Engineer: The target is an Immunity protein 35 domain-containing protein from Actinomycetes, possibly just one domain of it.

Target sequence: MISEERAVELVESFLARERLTWPWRGPVPELAVYHVEEHAVGWLAFWDTAESARTGDVRDSLHGGGHYLVDRHDGSIHHVPAAGWSDEGWEEHYLLQTKGIGPPDPLASAVRELVHSAGAVAAMSHLRKQAPRLSLQEAKTYVATVRDGAEPPEELASLTRKEKKWPPLPIETLAGPVQ

The starting design is a 67-residue minibinder: GLYDEYMRAYEEYEEAVADYEEALRTFDPSSEEGRRRIGLAYQRKVIARDELEAAYLLYMEEERRRR

In silico complex, binder last:
């Protein structure tokens, strides 16, 4: 597990090395982390010029400064686009892209809850509304499988997924794991 | 449309990232010319990333308006 203090050290060390290759128009400024947010997947470190970090005056900053995510477990460093942080699924996207860990299937979970709280007919109605590509027989198999405590077969689960029309904003890995 | 613009920006960003990674493998950061070549590729990547985020925000706004 990477501590907050260690995450700051990792980012500042990375910045000290990387800033030397950046296209500066003058003296290369010192860079520092000025704020850290804790997330389940890691530490989001916000950085800017050391002068801006000391004064707190964003008018002394690089336009926009920057932010990096430090993985909570392995200390790898990533750029997560700011536009993506407002998306509720951002941490799930990070886990899938960087670690191959998929989220729990929310439809299967909802169907399981409905089977137990309101019965198979209610679960079927919800499933068919959410996943119209399933035939009636496929929907029955799905509900029966979930009712019996199993995961839906991949063949059926794939038919319930909404086709993503737009790829999510990519995460850029900037430095690999430490230790 | 917004789909086409987002996909164009996405492809440009992926190309810029690949070019930057190639520049890191190809050029010597201890030399002035190496730093210059790496810096140009970095700048292109940052510009492409900013354009991609802008296209994404337009997509999100349009999707929200369509419910």
């Amino acid at each position: 597990m990477i501590s907050e203090e260690r995450a700051v050290e990792l980012v500042e060390s990375f910045l000290a090395r990387e800033r030397l290759t950046w296209p500066w128009r003058g003296p290369v400024p010192e860079l520092a982390v000025y704020h850290v947010e804790e997330h389940a997947v890691g530490w989001l470190a916000f950085w800017d010029t050391a002068e801006s970090a000391r004064t707190g005056d964003v008018r002394d900053s690089l336009h926009g400064g920057g932010h990096y995510l430090v993985d909570r477990h392995d200390g790898s460093i990533h750029h997560v686009p700011a536009a993506g942080w407002s998306d509720e699924g951002w941490e799930e996207h990070y886990l899938l892209q960087t670690k191959g860990i998929g989220p729990p299937d929310p439809l299967a979970s909802a169907v399981r809850e409905l089977v137990h709280s309101a019965g198979a007919v209610a679960a079927m109605s919800h499933l068919r509304k959410q996943a119209p590509r399933l035939s009636l027989q496929e929907a029955k198999t799905y509900v029966a499988t979930v009712r019996d405590g199993a995961e839906p077969p991949e063949e059926l689960a794939s038919l319930t997924r909404k086709e993503k029309k737009w790829p999510p904003l990519p995460i850029e890995t900037l430095a690999g794991p430490v230790q | 449309g917004l789909y086409d613009e987002y996909m164009r920006a996405y492809e440009e960003y992926e190309e810029a990232v690949a070019d930057y990674e190639e520049a890191l493998r190809t050029f010597d950061p201890s030399s002035e010319e190496g730093r210059r070549r790496i810096g140009l590729a970095y700048q292109r990547k940052v510009i492409a990333r900013d354009e991609l985020e802008a296209a994404y925000l337009l997509y999100m706004e349009e999707e929200r308006r369509r419910r």

Where does it sit?

Analyst: Its two helices lie against the target's proline-rich stretch from Lys165 to Pro170, the strand residues His79 and Glu172, and patches around Trp22 and Ala83. All structures and binding effects here are a model's predictions, plausible but unmeasured. Each step is compared with the reference, the best design so far.

Engineer: The first step changes the binder by Tyr6→Gln + Arg35→Trp + Glu53→Gly + Glu63→Asp. What happens?

Analyst: Predicted affinity decreases sharply, and the model cannot place the binder reliably. Tyr6 and Glu53 both hydrogen-bond to target backbone in the reference, at Pro167 and at Ala82 and Ala83 respectively. Losing them plausibly matters, and glycine also tends to destabilize helices.

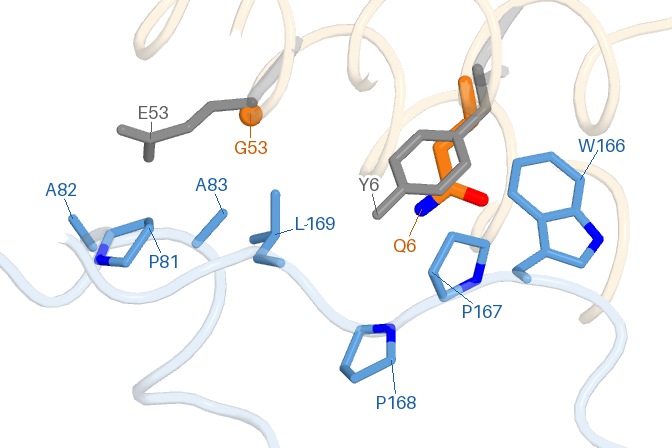
Glu53→Gly and Tyr6→Gln, overlaid on the reference pose near target Pro81–Ala83 and Trp166–Leu169, with old side chains gray, new ones orange and target residues blue. Only one of the repeated predictions is pictured each time, with dashes for its possible hydrogen bonds; the text follows the consensus of the predictions, so the two can differ.

Engineer: What about Tyr59→Phe alone?

Analyst: It is predicted to bind better and becomes the reference. Either ring rests against target Trp166, and binder Glu63 now joins that contact. The hydroxyl has no hydrogen bond to the target to lose, so a plain hydrophobic ring may suit this spot better.

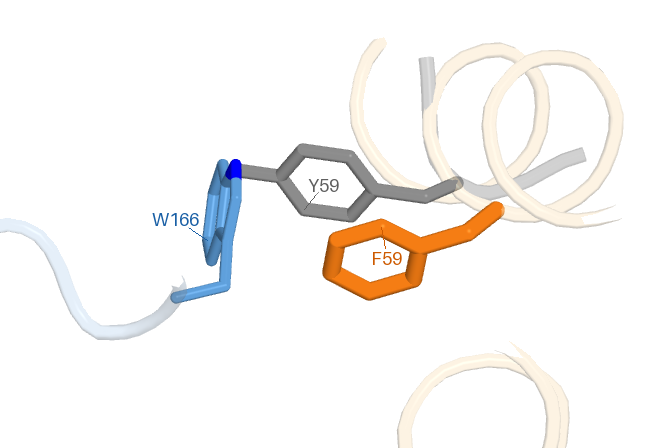
Tyr59→Phe beside target Trp166.

Engineer: And Tyr3→Phe + Tyr6→Arg + Glu63→Asp?

Analyst: That ranks far worse, with no dependable placement. All three original residues touch target Trp166, and the tyrosines hydrogen-bond to the backbone of target Lys165 and Pro167. Disturbing that cluster probably loosens this end of the interface.

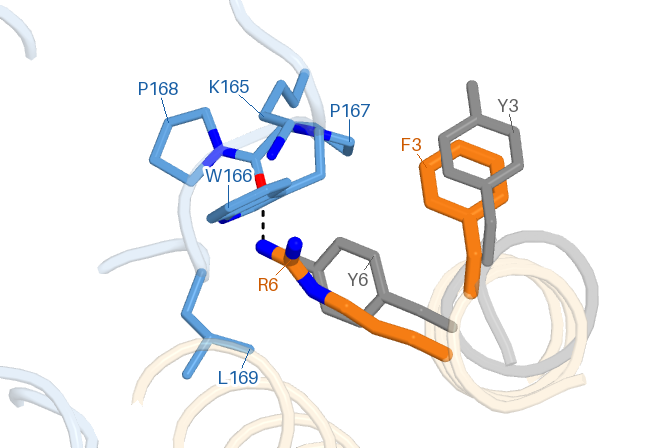
Tyr6→Arg and Tyr3→Phe near target Lys165–Leu169.

Engineer: How does Tyr3→Met + Tyr10→Glu + Ile38→Thr + Gln43→Ile fare?

Analyst: Predicted binding is much weaker, and the binder sits differently. Positions 3, 10 and 38 lose their hold on the target's proline-rich stretch and Thr21. Ile43 meets target Trp22, Pro23, Trp24 and Leu62, where glutamine meets only Pro23, but that apparently cannot compensate.

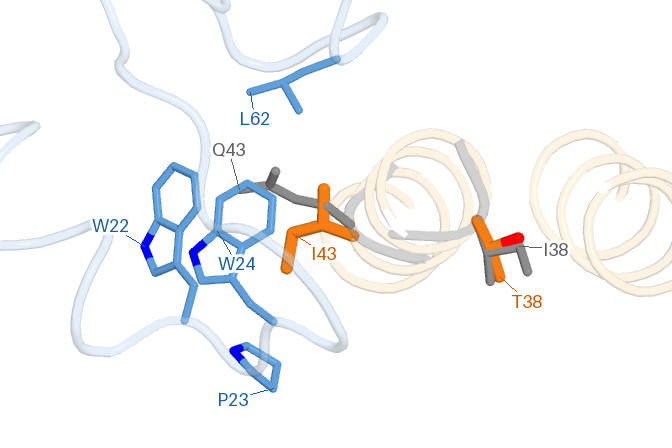
Gln43→Ile and Ile38→Thr with target Trp22, Pro23, Trp24 and Leu62, the old binder overlaid on the new pose.

Engineer: Does Arg36→Ala matter?

Analyst: It ranks about the same, so the reference stays. Neither side chain keeps in contact with the target.

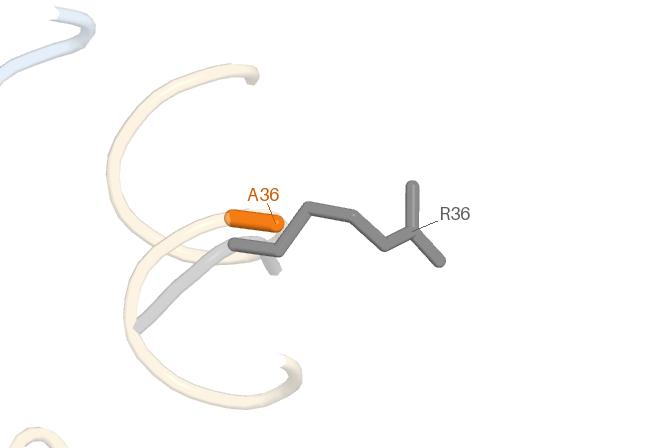
Arg36→Ala, with no target residue near enough to draw.

Engineer: Next is Ile38→Met + Arg49→Leu + Met60→Trp + Arg64→Lys.

Analyst: This is a poorer predicted binder. Leu49 touches target Pro81 but gives up arginine's contact with His79 and salt bridge to Glu172. Trp60 loses methionine's contact with target Trp166, Met38 still meets Thr21, and position 64 has little to lose. New contacts along the binder's first helix seem not to offset the losses.

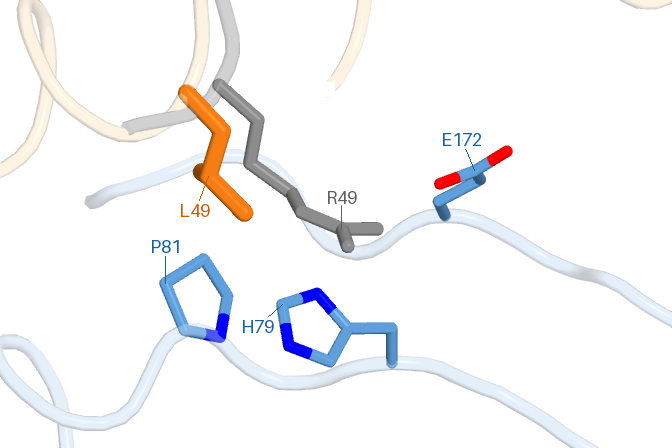
Arg49→Leu near target His79, Pro81 and Glu172.

Engineer: What does Tyr10→Trp do?

Analyst: Predicted affinity decreases steeply. Tyrosine lies against target Pro167 and Pro170; tryptophan keeps Pro170 but trades Pro167 for a hydrogen bond to the Pro168 backbone. The bulkier ring may fit poorly, though the contacts hardly explain so large a drop.

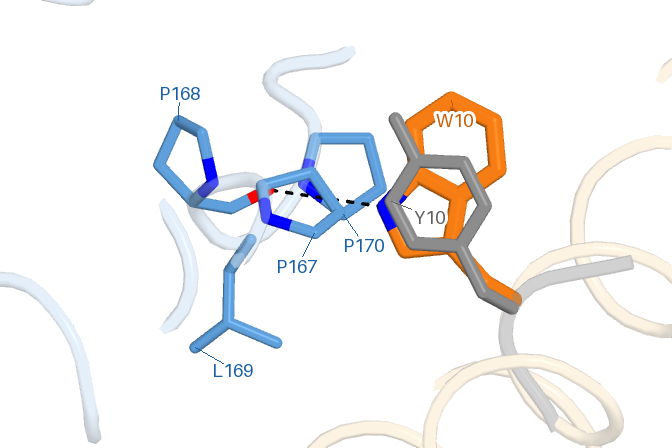
Tyr10→Trp beside target Pro167–Pro170.

Engineer: And Tyr6→Ile + Tyr10→Glu + Tyr42→Gln + Arg49→Val?

Analyst: It is predicted to bind far worse, and its position becomes uncertain. The changes remove rings from the target's prolines and Trp22, along with Arg49's salt bridge to Glu172. No single loss can be blamed.

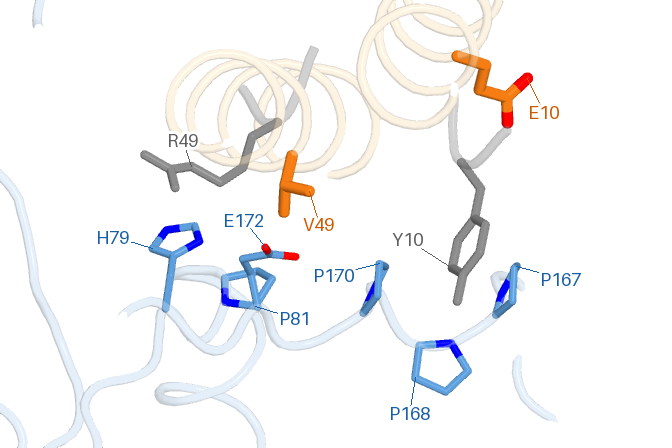
Arg49→Val and Tyr10→Glu near target His79, Pro81, Pro167, Pro168, Pro170 and Glu172.

Engineer: What comes of Tyr6→His + Leu52→Phe + Glu53→Ile + Tyr56→His?

Analyst: This too ranks far worse, without a trustworthy pose. Isoleucine cannot make Glu53's side-chain hydrogen bonds, and the shorter histidines may miss the tyrosines' partners, target Asp87 and the Pro167 backbone. Phenylalanine might also crowd target Leu169 and Pro170, where Leu52 fits.

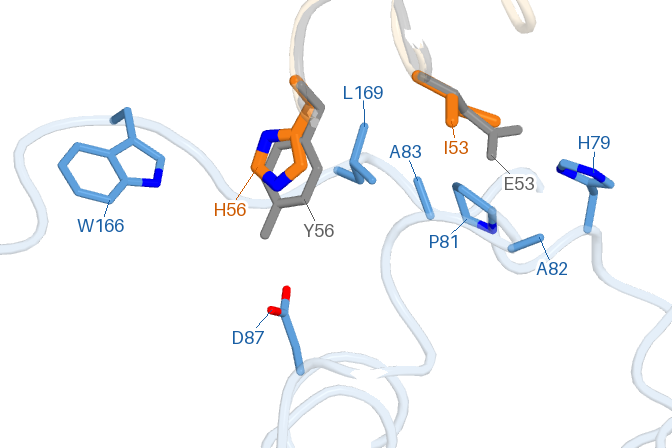
Glu53→Ile and Tyr56→His, overlaid on the reference pose near target His79, Pro81–Ala83, Asp87, Trp166 and Leu169.

Engineer: How about Tyr10→Arg?

Analyst: Predicted affinity is essentially unchanged, so it is not adopted. Arginine keeps target Pro167, loses Pro170 and hydrogen-bonds to the Pro168 backbone. Binder Tyr6 gains backbone bonds to Pro168 and Leu169 while leaving Trp166. Tryptophan also bonds to Pro168, so arginine's flexibility and retained Pro167 contact may be what separates them.

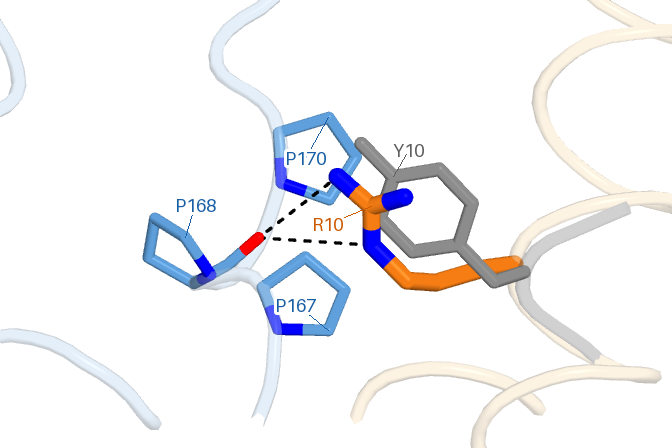
Tyr10→Arg with target Pro167, Pro168 and Pro170.

Engineer: And Val17→Ile?

Analyst: It ranks about level, and the reference stands. Valine only grazes target Glu172, while isoleucine settles against it, apparently too small a gain to register.

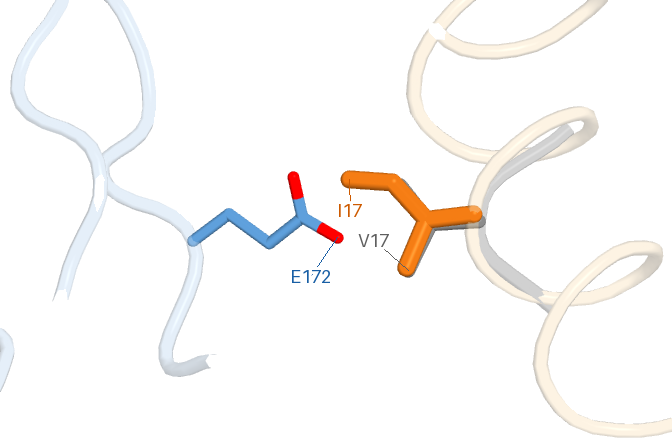
Val17→Ile beside target Glu172.

Engineer: What if the step is Tyr10→Arg + Glu14→Leu + Glu21→Arg?

Analyst: Predicted binding is stronger, and this becomes the reference. Arg10 touches target Pro167 and Pro170 and bonds to the Pro168 backbone. Where neither glutamate holds the target, Leu14 adds a hydrophobic contact with Pro170 and Arg21 hydrogen-bonds to the Thr173 backbone. Binder Tyr6 again swaps packing for backbone bonds. Since Arg10 alone is neutral, the other changes probably contribute, separately or in concert with it.

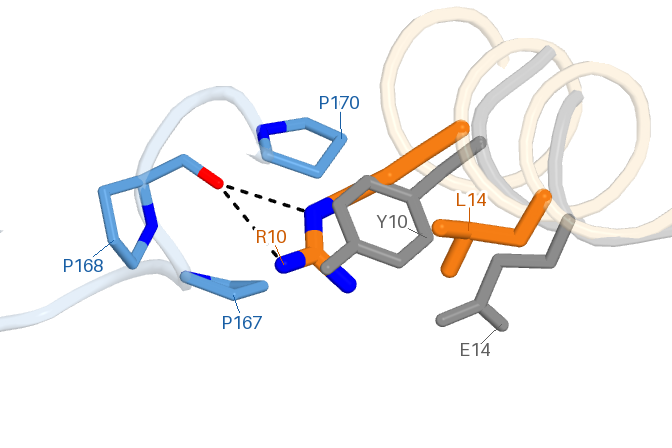
Tyr10→Arg and Glu14→Leu with target Pro167, Pro168 and Pro170.

Engineer: Then Ile38→Phe + Arg49→Leu + Glu53→Ile?

Analyst: That is a much poorer predicted binder, and its pose shifts. Phe38 still meets target Thr21, but Leu49 and Ile53 only brush the region from His79 to Ala83. Glu53's backbone bonds vanish, and binder Leu57 leaves Ala83. This patch seems to need long polar side chains.

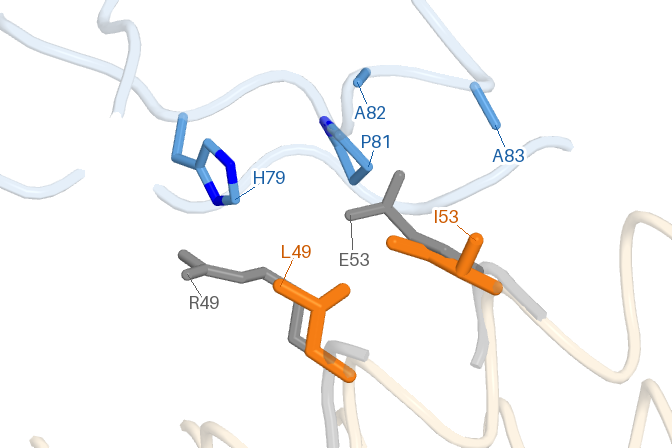
Glu53→Ile and Arg49→Leu near target His79 and Pro81–Ala83.

Engineer: Where does Val17→Ile + Asp19→Arg + Leu24→Arg + Ser30→Asp land?

Analyst: It ranks better, and all four changes enter the reference. Binder Arg24 forms a salt bridge with target Glu18, which leucine cannot. That is the likeliest contributor, though no variant isolates it: Ile17 meets target Glu172 as valine already does by now, and positions 19 and 30 stay clear of the target.

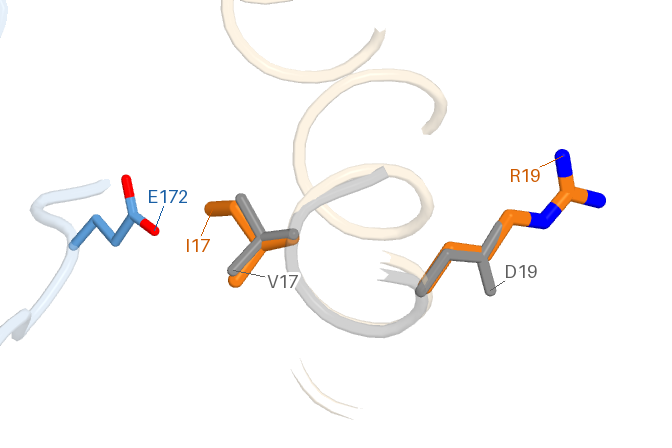
Val17→Ile and Asp19→Arg, with target Glu172.

Engineer: What about Pro29→Ile + Val46→Ile + Leu57→Ile?

Analyst: Predicted binding holds about steady, so nothing is kept. Ile29, in the binder's loop, firms up proline's glancing contact with target Thr21. Position 46 stays off the target, and Ile57 meets Ala83 just as leucine does.

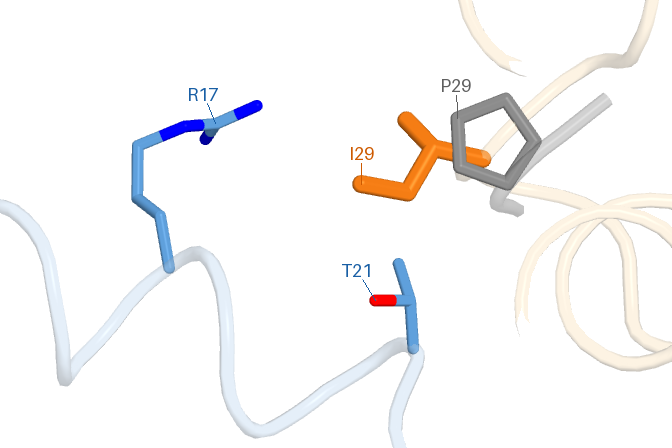
Pro29→Ile near target Arg17 and Thr21.

Engineer: And Phe27→Tyr + Pro29→Ile + Gln43→Ser?

Analyst: It ranks much like the reference, which stays. Ile29 again reaches target Thr21, neither ring at 27 engages the target, and serine skims Pro23 as glutamine does.

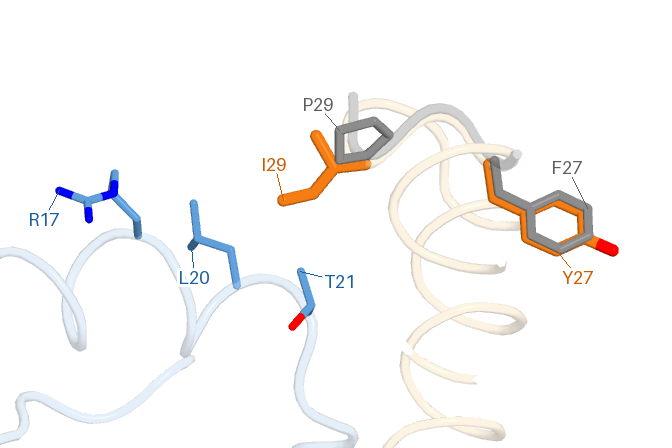
Pro29→Ile and Phe27→Tyr near target Arg17, Leu20 and Thr21.

Engineer: Does Pro29→Ile do anything by itself?

Analyst: Predicted affinity barely moves, and the change is left out. Isoleucine contacts target Arg17 and Thr21, while binder Tyr56 loses Ala83. Extra contact at this edge seems to buy little.

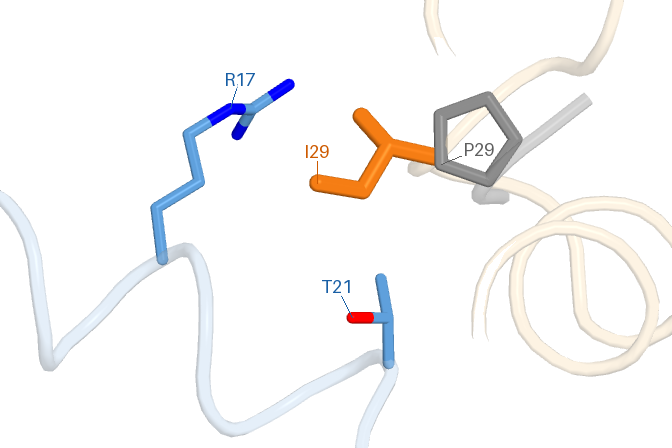
Pro29→Ile with target Arg17 and Thr21.

Engineer: Which design is best overall?

Analyst: The one carrying Tyr10→Arg + Glu14→Leu + Val17→Ile + Asp19→Arg + Glu21→Arg + Leu24→Arg + Ser30→Asp + Tyr59→Phe. It ranks far better than the start, with a confidently modelled interface.

Its sequence is: GLYDEYMRAREEYLEAIARYREARRTFDPDSEEGRRRIGLAYQRKVIARDELEAAYLLFMEEERRRR

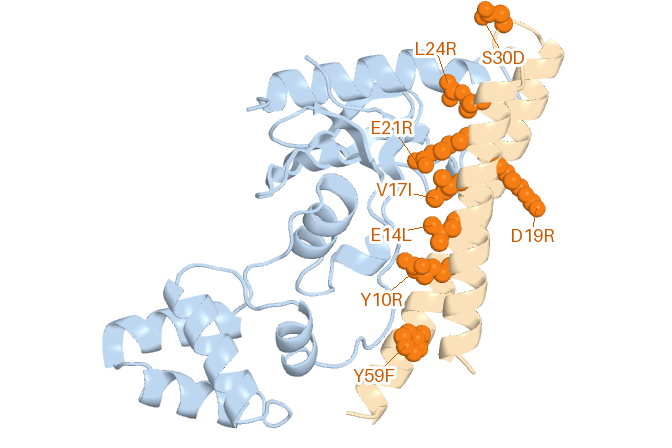
The final complex, target pale blue and binder pale orange, with side chains that differ from the start as orange spheres.

Engineer: So what does this target want from a binder?

Analyst: The predictions favor hydrophobic cover for the target's proline-rich stretch: Phe59 and Met60 on Trp166, Met7 on Pro167, and Leu14 and Leu52 on Pro170. They also favor side chains that hydrogen-bond to target backbone, namely Tyr6, Arg10, Arg21 and Glu53. The target's acidic residues suit positive or hydroxyl partners: Lys45 and Tyr13 for Glu172, Arg24 and Tyr20 for Glu18, and Tyr56 for Asp87. Binder Tyr42 covers Trp22, and Arg49 covers His79.

The clearest thing to avoid is tryptophan at binder position 10. Glutamate there, replacing Tyr6 or Glu53, and a hydrophobic residue at 49 also accompany weaker predicted binding, though only in combined changes.